Side-chain choices in a minibinder for a Mesorhizobium NUDIX hydrolase

The target is a NUDIX hydrolase from Mesorhizobium, possibly just one domain of it: MSPAIWRSKRFLGLKTDRGRLLLFYYLTCRHQNSSGAYRLPEGYAVADLGWPLDEYRAGRSELLGAGMIHYDDETEEIYVSGWFKACPPMNDKHAAGTMSRISEIESDALREVVELEFTAVNKTRLVDQIKRRGPGNAHFDANGFDANH

The starting design is a 94-residue minibinder: SERKKRRLFELALNNLIILMGAILNGPDNPDFDPDAFERELRANNPEFFREIDRLADAGRYREALAAFLRRFPGFFRYYGVSEDFRQDLLDLFD

Structure prediction before any mutation:
Amino acid sequence: MSPAIWRSKRFLGLKTDRGRLLLFYYLTCRHQNSSGAYRLPEGYAVADLGWPLDEYRAGRSELLGAGMIHYDDETEEIYVSGWFKACPPMNDKHAAGTMSRISEIESDALREVVELEFTAVNKTRLVDQIKRRGPGNAHFDANGFDANH
Amino acid sequence: SERKKRRLFELALNNLIILMGAILNGPDNPDFDPDAFERELRANNPEFFREIDRLADAGRYREALAAFLRRFPGFFRYYGVSEDFRQDLLDLFD
Repeated sequence: MSPAIWRSKRFLGLKTDRGRLLLFYYLTCRHQNSSGAYRLPEGYAVADLGWPLDEYRAGRSELLGAGMIHYDDETEEIYVSGWFKACPPMNDKHAAGTMSRISEIESDALREVVELEFTAVNKTRLVDQIKRRGPGNAHFDANGFDANH
Repeated sequence: SERKKRRLFELALNNLIILMGAILNGPDNPDFDPDAFERELRANNPEFFREIDRLADAGRYREALAAFLRRFPGFFRYYGVSEDFRQDLLDLFD
């Protein structure tokens, strides 16, 4: 996990130690995976944190209001905004495995957010690979036909 | 699980189309519009994408993805760093 999330303007703008601790818990929860999204029933969270339920809900509402997380109360799934900036795909195999994890998200709204954030970061990773190789490798048309080789 | 495989196929295909568009429009082009590129790609290859859609609708996702990769072989072969990625994507449907 990248330490850059601790320096983000949104994280530094959180008003309470409760919100900061809860965000850290979501990022490091044992149910976490490479997609950044997972099912976390309130009972699991309060047991792990040792918090009263009302304190947990208040912290979750603070993070929702700050735009730090997405939560679907029907599927009980949570996603921390900016996950892929903090924990980007490391390589092609990791990225493919992450796509498989994303397909398992039950919340339609939450899955759409995760897909958009993943795709933006994965595009950047793949484009950076191309930049390292240089621009003058082959000629092709918009349909991908190889004009020279 | 069939629904999950369809989601996976759509995400994988979208990532490949976006990569193709980014490369063809210049990797640093701030005006690149992925949605416009996909619309143009589909409009220029209507019979091909009808076949992709037919395969996907029949649950034949590995075949659909393989057909896409074969249709643009110079592009994906030229960027050989992504050849392992091509195989990793196909392997998700085994």

The site is mostly helical, running from about target Asp92 to Arg133, with Phe140 in a nearby loop. Hydrophobic target residues such as Met99, Leu126 and Ile130 lie among polar and charged ones. The binder lays helix 1 along this surface, with further contacts from helices 4 and 5 and its loops. All structures and binding effects here are computed, not measured. Each mutant is built on the running best, initially the starting design, and its substitutions carry forward only if it ranks higher.

The first mutant changes binder Tyr78 to Gly in helix 4, where the tyrosine only grazes target Pro135, Gly136 and Phe140. Our model estimates that binding hardly changes. Gly78 makes glancing contact with target Arg133 and Asp141, and the ring apparently contributes little in this background.

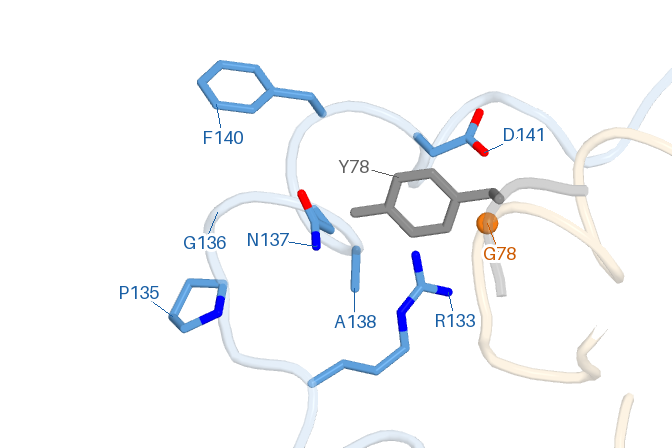
Binder Tyr78 to Gly near target Pro135, Gly136 and Phe140, with the old side chain gray, the new residue orange and target residues blue. Here and below, any dashes link polar atoms that lie close in one sampled model; the text goes by what most predictions agree on, which may be fewer bonds.

In binder helix 1, Ala22 to Met comes paired with Ile23 to Ser. Ala22 brushes target Lys123 and Val127, while Ile23 rests against Ile130. Given this pair, the model expects diminished binding. It cannot place the mutant reliably on the target. Crowding at 22 and lost hydrophobic contact at 23 are both plausible, and the pair does not separate them.

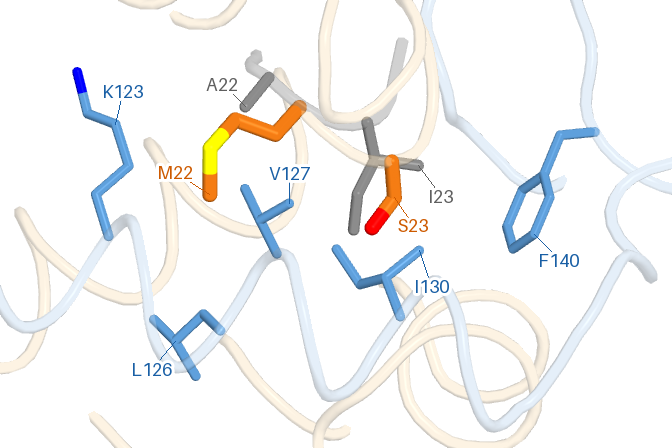
Binder Ala22 to Met and Ile23 to Ser, with target Lys123, Val127 and Ile130.

Leu11 to Tyr alters a binder helix 1 residue nestled among target Met99, Ile102 and Glu115. Assuming the binder acquires this substitution, the complex is predicted to be less stable. No dependable bound structure emerges, but a space that suits leucine may be too tight for a longer, rigid ring.

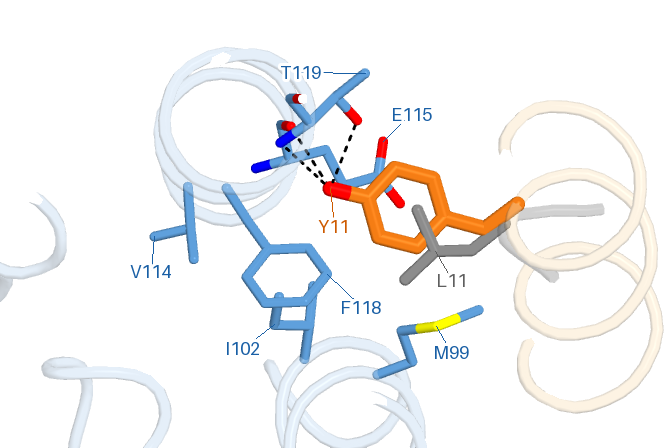
Binder Leu11 to Tyr among target Met99, Ile102, Glu115 and Phe118.

Another mutant combines Pro27 to Trp, in the binder loop after helix 1, with Gly74 to Tyr in helix 4. Pro27 lies against target Val127 and Lys131, and Gly74 has no consistent partner. Our model estimates about the same binding. Trp27 keeps the proline's contacts and adds target Ile130, while Tyr74 reaches target Phe145 and Ala147. Touching more surface does not automatically improve a design.

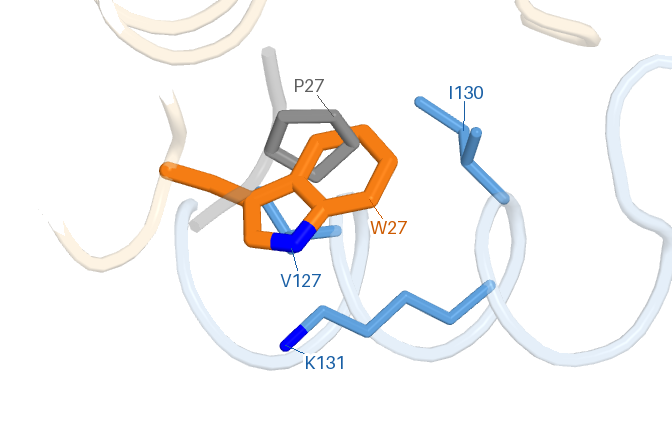
Binder Pro27 to Trp beside target Val127, Ile130 and Lys131.

Next is Arg7 to Gln in binder helix 1. The arginine hydrogen-bonds to the backbone of target Ser103 and Ile105 and leans on Ser103 and Arg111, despite sharing the latter's positive charge. With glutamine, the model expects weaker binding, and the binder's placement becomes uncertain. Glutamine removes the repulsion, but is probably too short to reproduce those backbone hydrogen bonds.

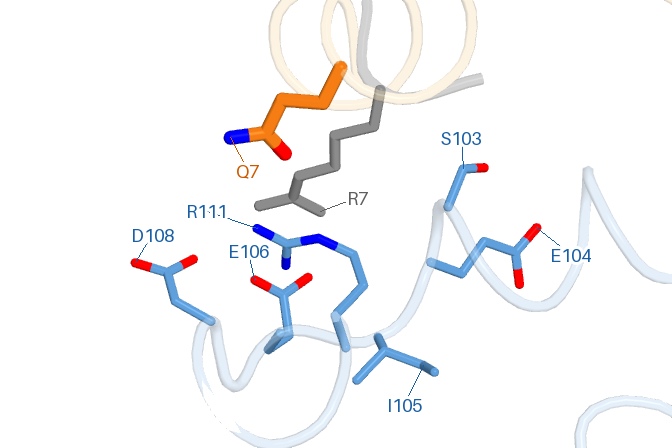
Binder Arg7 to Gln, overlaid on the earlier design's pose, with target Ser103, Ile105 and Arg111.

Phe72 to Trp and Tyr78 to Leu both fall in binder helix 4. Phe72 skims target Gly144, and Tyr78 has its light contacts around target Phe140. With both substitutions, the complex is predicted to be less stable, and there is no trustworthy structure to inspect. Since position 78 tolerates glycine, the bulky tryptophan is a reasonable suspect, although leucine could cause trouble of its own.

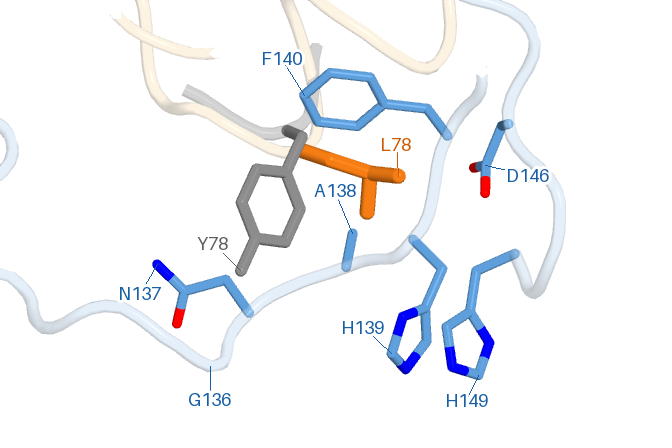
Binder Tyr78 to Leu, overlaid on the earlier design's pose, near target Gly136, His139 and Phe140.

Back in binder helix 1, Leu19 to Met replaces a side chain that sits against target Leu126. Our model estimates that this diminishes binding, and it settles on no clear arrangement. Both residues are hydrophobic, so leucine's branched shape may matter, as may the cost of ordering a more flexible methionine.

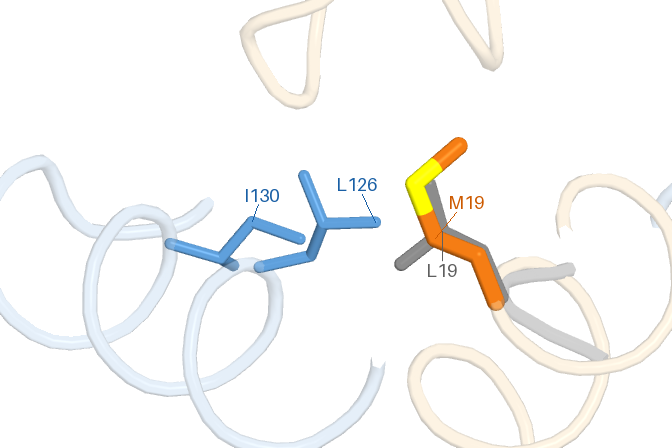
Binder Leu19 to Met with target Leu126 and Ile130.

Binder Arg7 to Gly is coupled with Val81 to Leu, in the loop between helices 4 and 5. Arg7 holds the target backbone at Ser103 and Ile105, and Val81 contacts target Gln129 and Arg133. Given these substitutions, the model expects poorer binding. The new contacts cannot be read reliably. Losing the arginine could be enough, as the glutamine mutant suggests, and glycine tends to loosen helices, but Leu81 may share the blame.

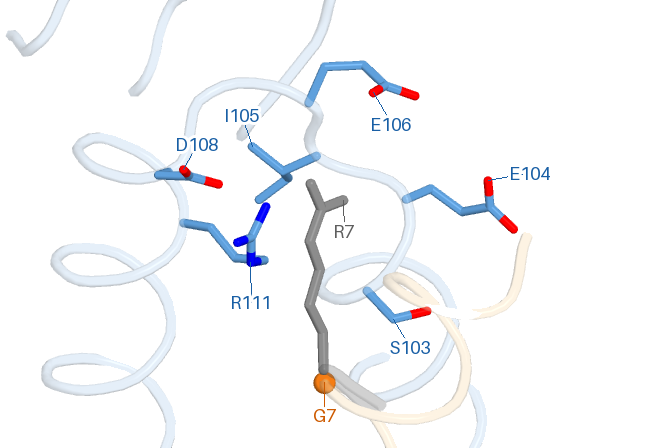
Binder Arg7 to Gly near target Ser103, Ile105 and Arg111.

Arg3 to Tyr comes at the start of binder helix 1, where the arginine forms a salt bridge with target Glu106. If the binder takes this substitution, the predicted complex is less stable. Its geometry is unresolved, but tyrosine has no positive charge to offer the glutamate, which likely explains the drop.

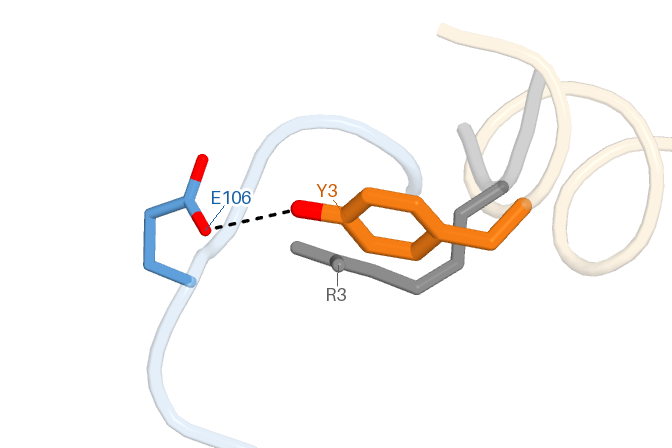
Binder Arg3 to Tyr with target Glu106.

Val81 to Asn puts a polar group at the binder loop position that meets target Gln129 and Arg133. Our model estimates that binding is essentially unchanged. Asn81 keeps no persistent contact with the target, which suggests the valine's packing is dispensable.

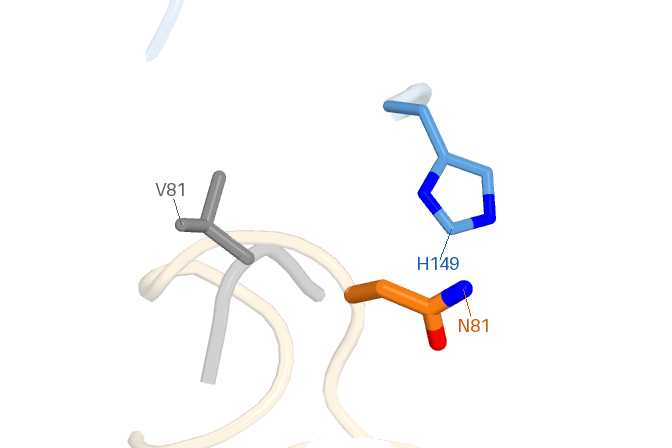
Binder Val81 to Asn near target His149, with the old binder overlaid on the new pose.

In binder helix 4, Arg71 to Ile changes a residue with no regular target partner. For this mutant the model expects reduced binding, and it finds no convincing bound position. The contacts do not explain this result.

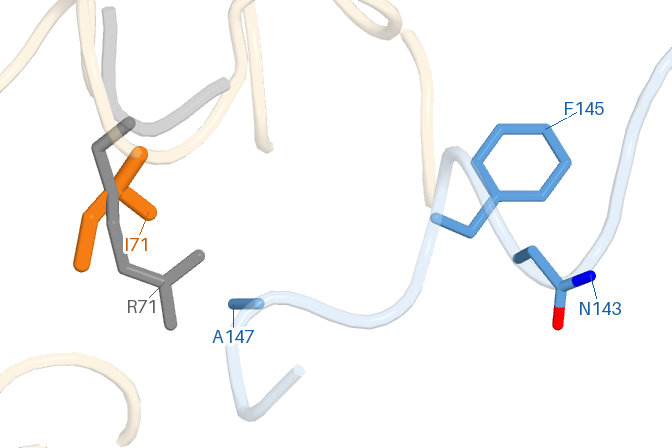
Binder Arg71 to Ile with target Asn143, Phe145 and Ala147.

Asp57 to Glu lengthens an acidic side chain in binder helix 3, away from the interface. With this substitution, the complex is predicted to be about as stable as before. Glu57 also stays clear of the target and preserves the charge, so there is probably little for the target to sense.

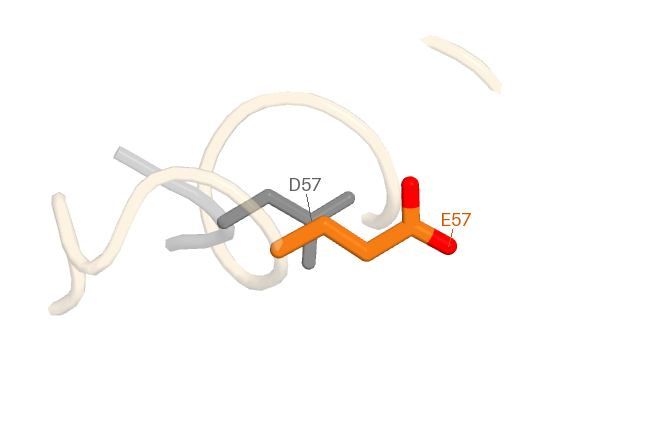
Binder Asp57 to Glu, with no target residue close enough to draw.

Phe85 to Tyr adds a hydroxyl to a ring in binder helix 5 that presses against target Asp92, Met99 and Leu126. Our model estimates that this boosts binding greatly, and the mutant becomes the running best. Tyr85 still meets Asp92 and Leu126, gives up Met99, and hydrogen-bonds to target Asn122. Binder Ile18 also gains contact with target Thr119. The likely advantage is that the ring keeps much of its packing while the hydroxyl finds a polar partner, one that binder Asn15 already engages.

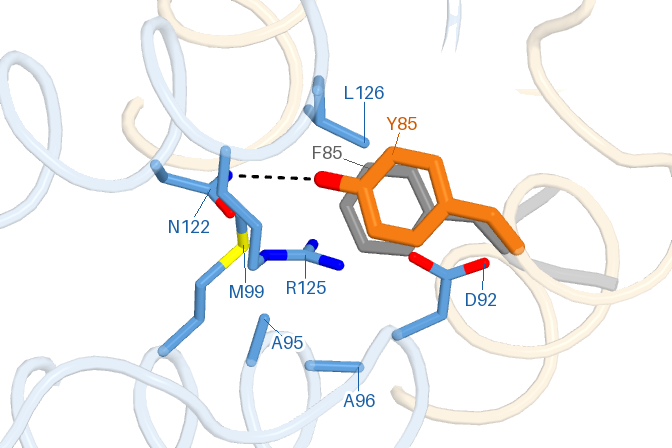
Binder Phe85 to Tyr among target Asp92, Met99, Asn122 and Leu126.

On that background, Asn45 to Gln is combined with Tyr85 to Arg. Asn45 sits in a binder loop without lasting target contact, while Tyr85 has the packing and hydrogen bond just described. Given both, the model expects sharply diminished binding and cannot position the binder with any certainty. Swapping a fitted ring for a flexible, charged chain is the likelier cause, though neither substitution is tested alone.

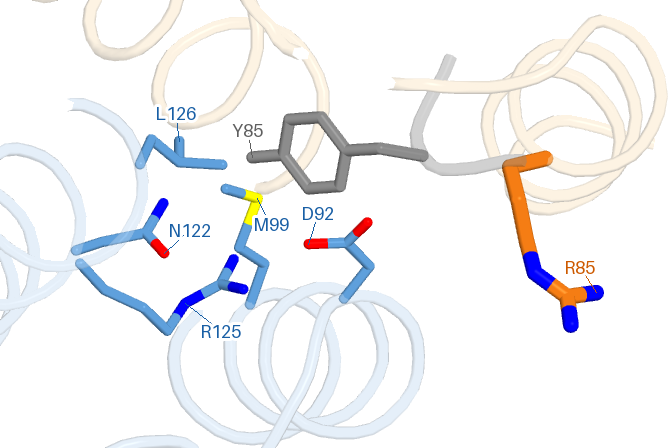
Binder Tyr85 to Arg, overlaid on the earlier design's pose, with target Asp92, Asn122, Arg125 and Leu126.

Asn44 to Arg lies in binder helix 2, where the asparagine just reaches target Asn148. Assuming the binder acquires it, the modelled complex is about as stable as the running best. Arg44 only brushes target Phe145 and Asp146, apparently too loosely for the opposite charge on Asp146 to help.

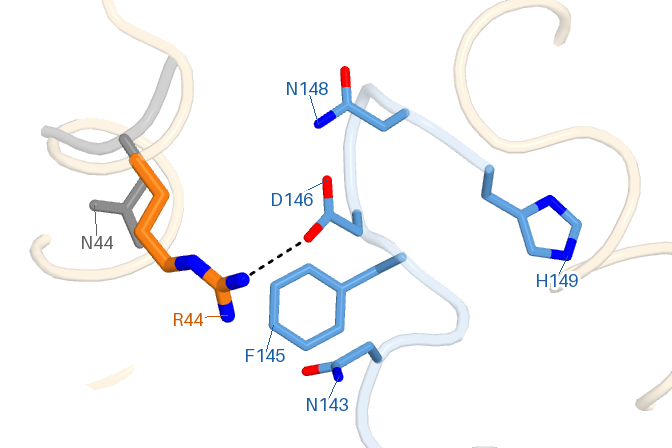
Binder Asn44 to Arg near target Phe145, Asp146 and Asn148.

Phe72 to Gln revisits binder helix 4, where the phenylalanine has no sustained target contact in the running best. Our model estimates little change in binding. Gln72 settles against target Phe145, binder Met20 gains target Gly144, and binder Leu24 trades target Phe145 for Asn143 and Gly144. Binder Tyr78 loses target His139. These shifts along the target loop may cancel, or simply count for little.

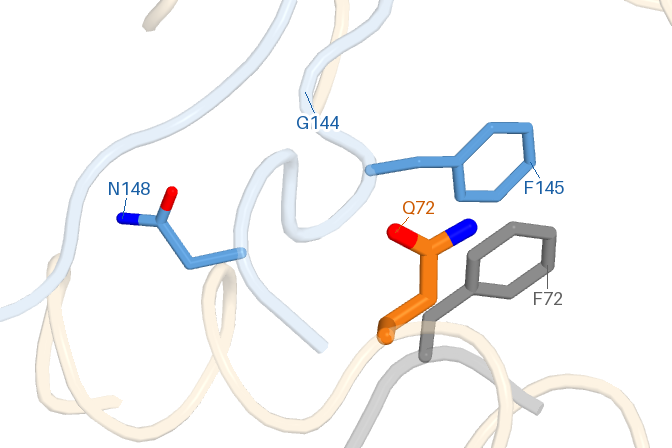
Binder Phe72 to Gln with target Gly144, Phe145 and Asn148.

Pro73 to Glu in binder helix 4 comes together with Asp84 to Ser in helix 5. Neither original residue touches the target consistently. Given this pair, the model expects improved binding, and both substitutions join the running best. Glu73 remains off the interface, and Ser84 grazes target Asp92. Elsewhere, binder Asn15 gains contact with target Phe118, while binder Asp28 loses its salt bridge to target Lys131. Removing a proline may steady helix 4, and removing a negative charge near Asp92 may ease repulsion, but neither can be credited separately.

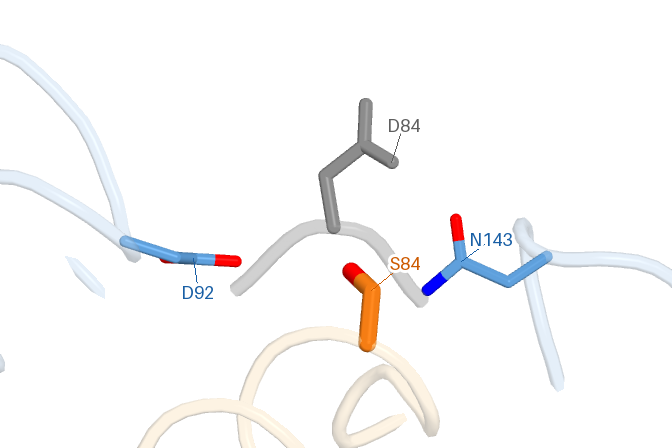
Binder Asp84 to Ser with target Asp92 and Asn143.

The best design overall carries Pro73 to Glu, Asp84 to Ser and Phe85 to Tyr. It has a confidently modelled interface and is predicted to bind far better than the start: SERKKRRLFELALNNLIILMGAILNGPDNPDFDPDAFERELRANNPEFFREIDRLADAGRYREALAAFLRRFEGFFRYYGVSESYRQDLLDLFD

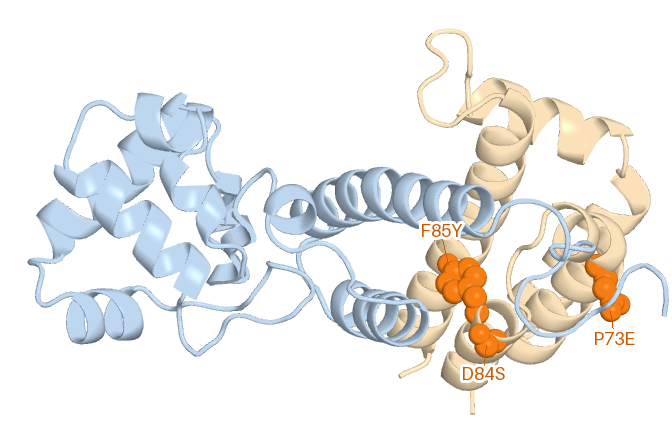
The whole final complex, with the target pale blue, the binder pale orange and side chains that differ from the start as orange spheres.

For this target, the predictions favor a binder whose helix 1 begins with long, positive side chains: Arg3 to pair with target Glu106, and Arg7 to reach both that glutamate and the backbone of Ser103 and Ile105. Further along they favor branched hydrophobic residues, with binder Leu11 against target Met99 and Ile102, Leu19 against target Leu126, and probably Ile23 against target Ile130. In helix 5, the clearest preference is tyrosine at 85, which combines packing with a hydrogen bond to target Asn122.

The modelled interface also uses binder Asn15 to hydrogen-bond with target Thr119 and Asn122, binder Asp88 to pair with target Lys93, and binder Leu8 and Leu89 to cover target Met99, though none of these is varied here.

The predictions argue against giving up the arginines at binder positions 3 and 7, putting a large ring at 11, using methionine at 19 and, less certainly, placing arginine at 85. They show little reward for extra contacts with the target loop around Phe145. Residues with little or no target contact still deserve attention, since the predictions prefer arginine to isoleucine at binder position 71 and favor Glu73 and Ser84 as a pair.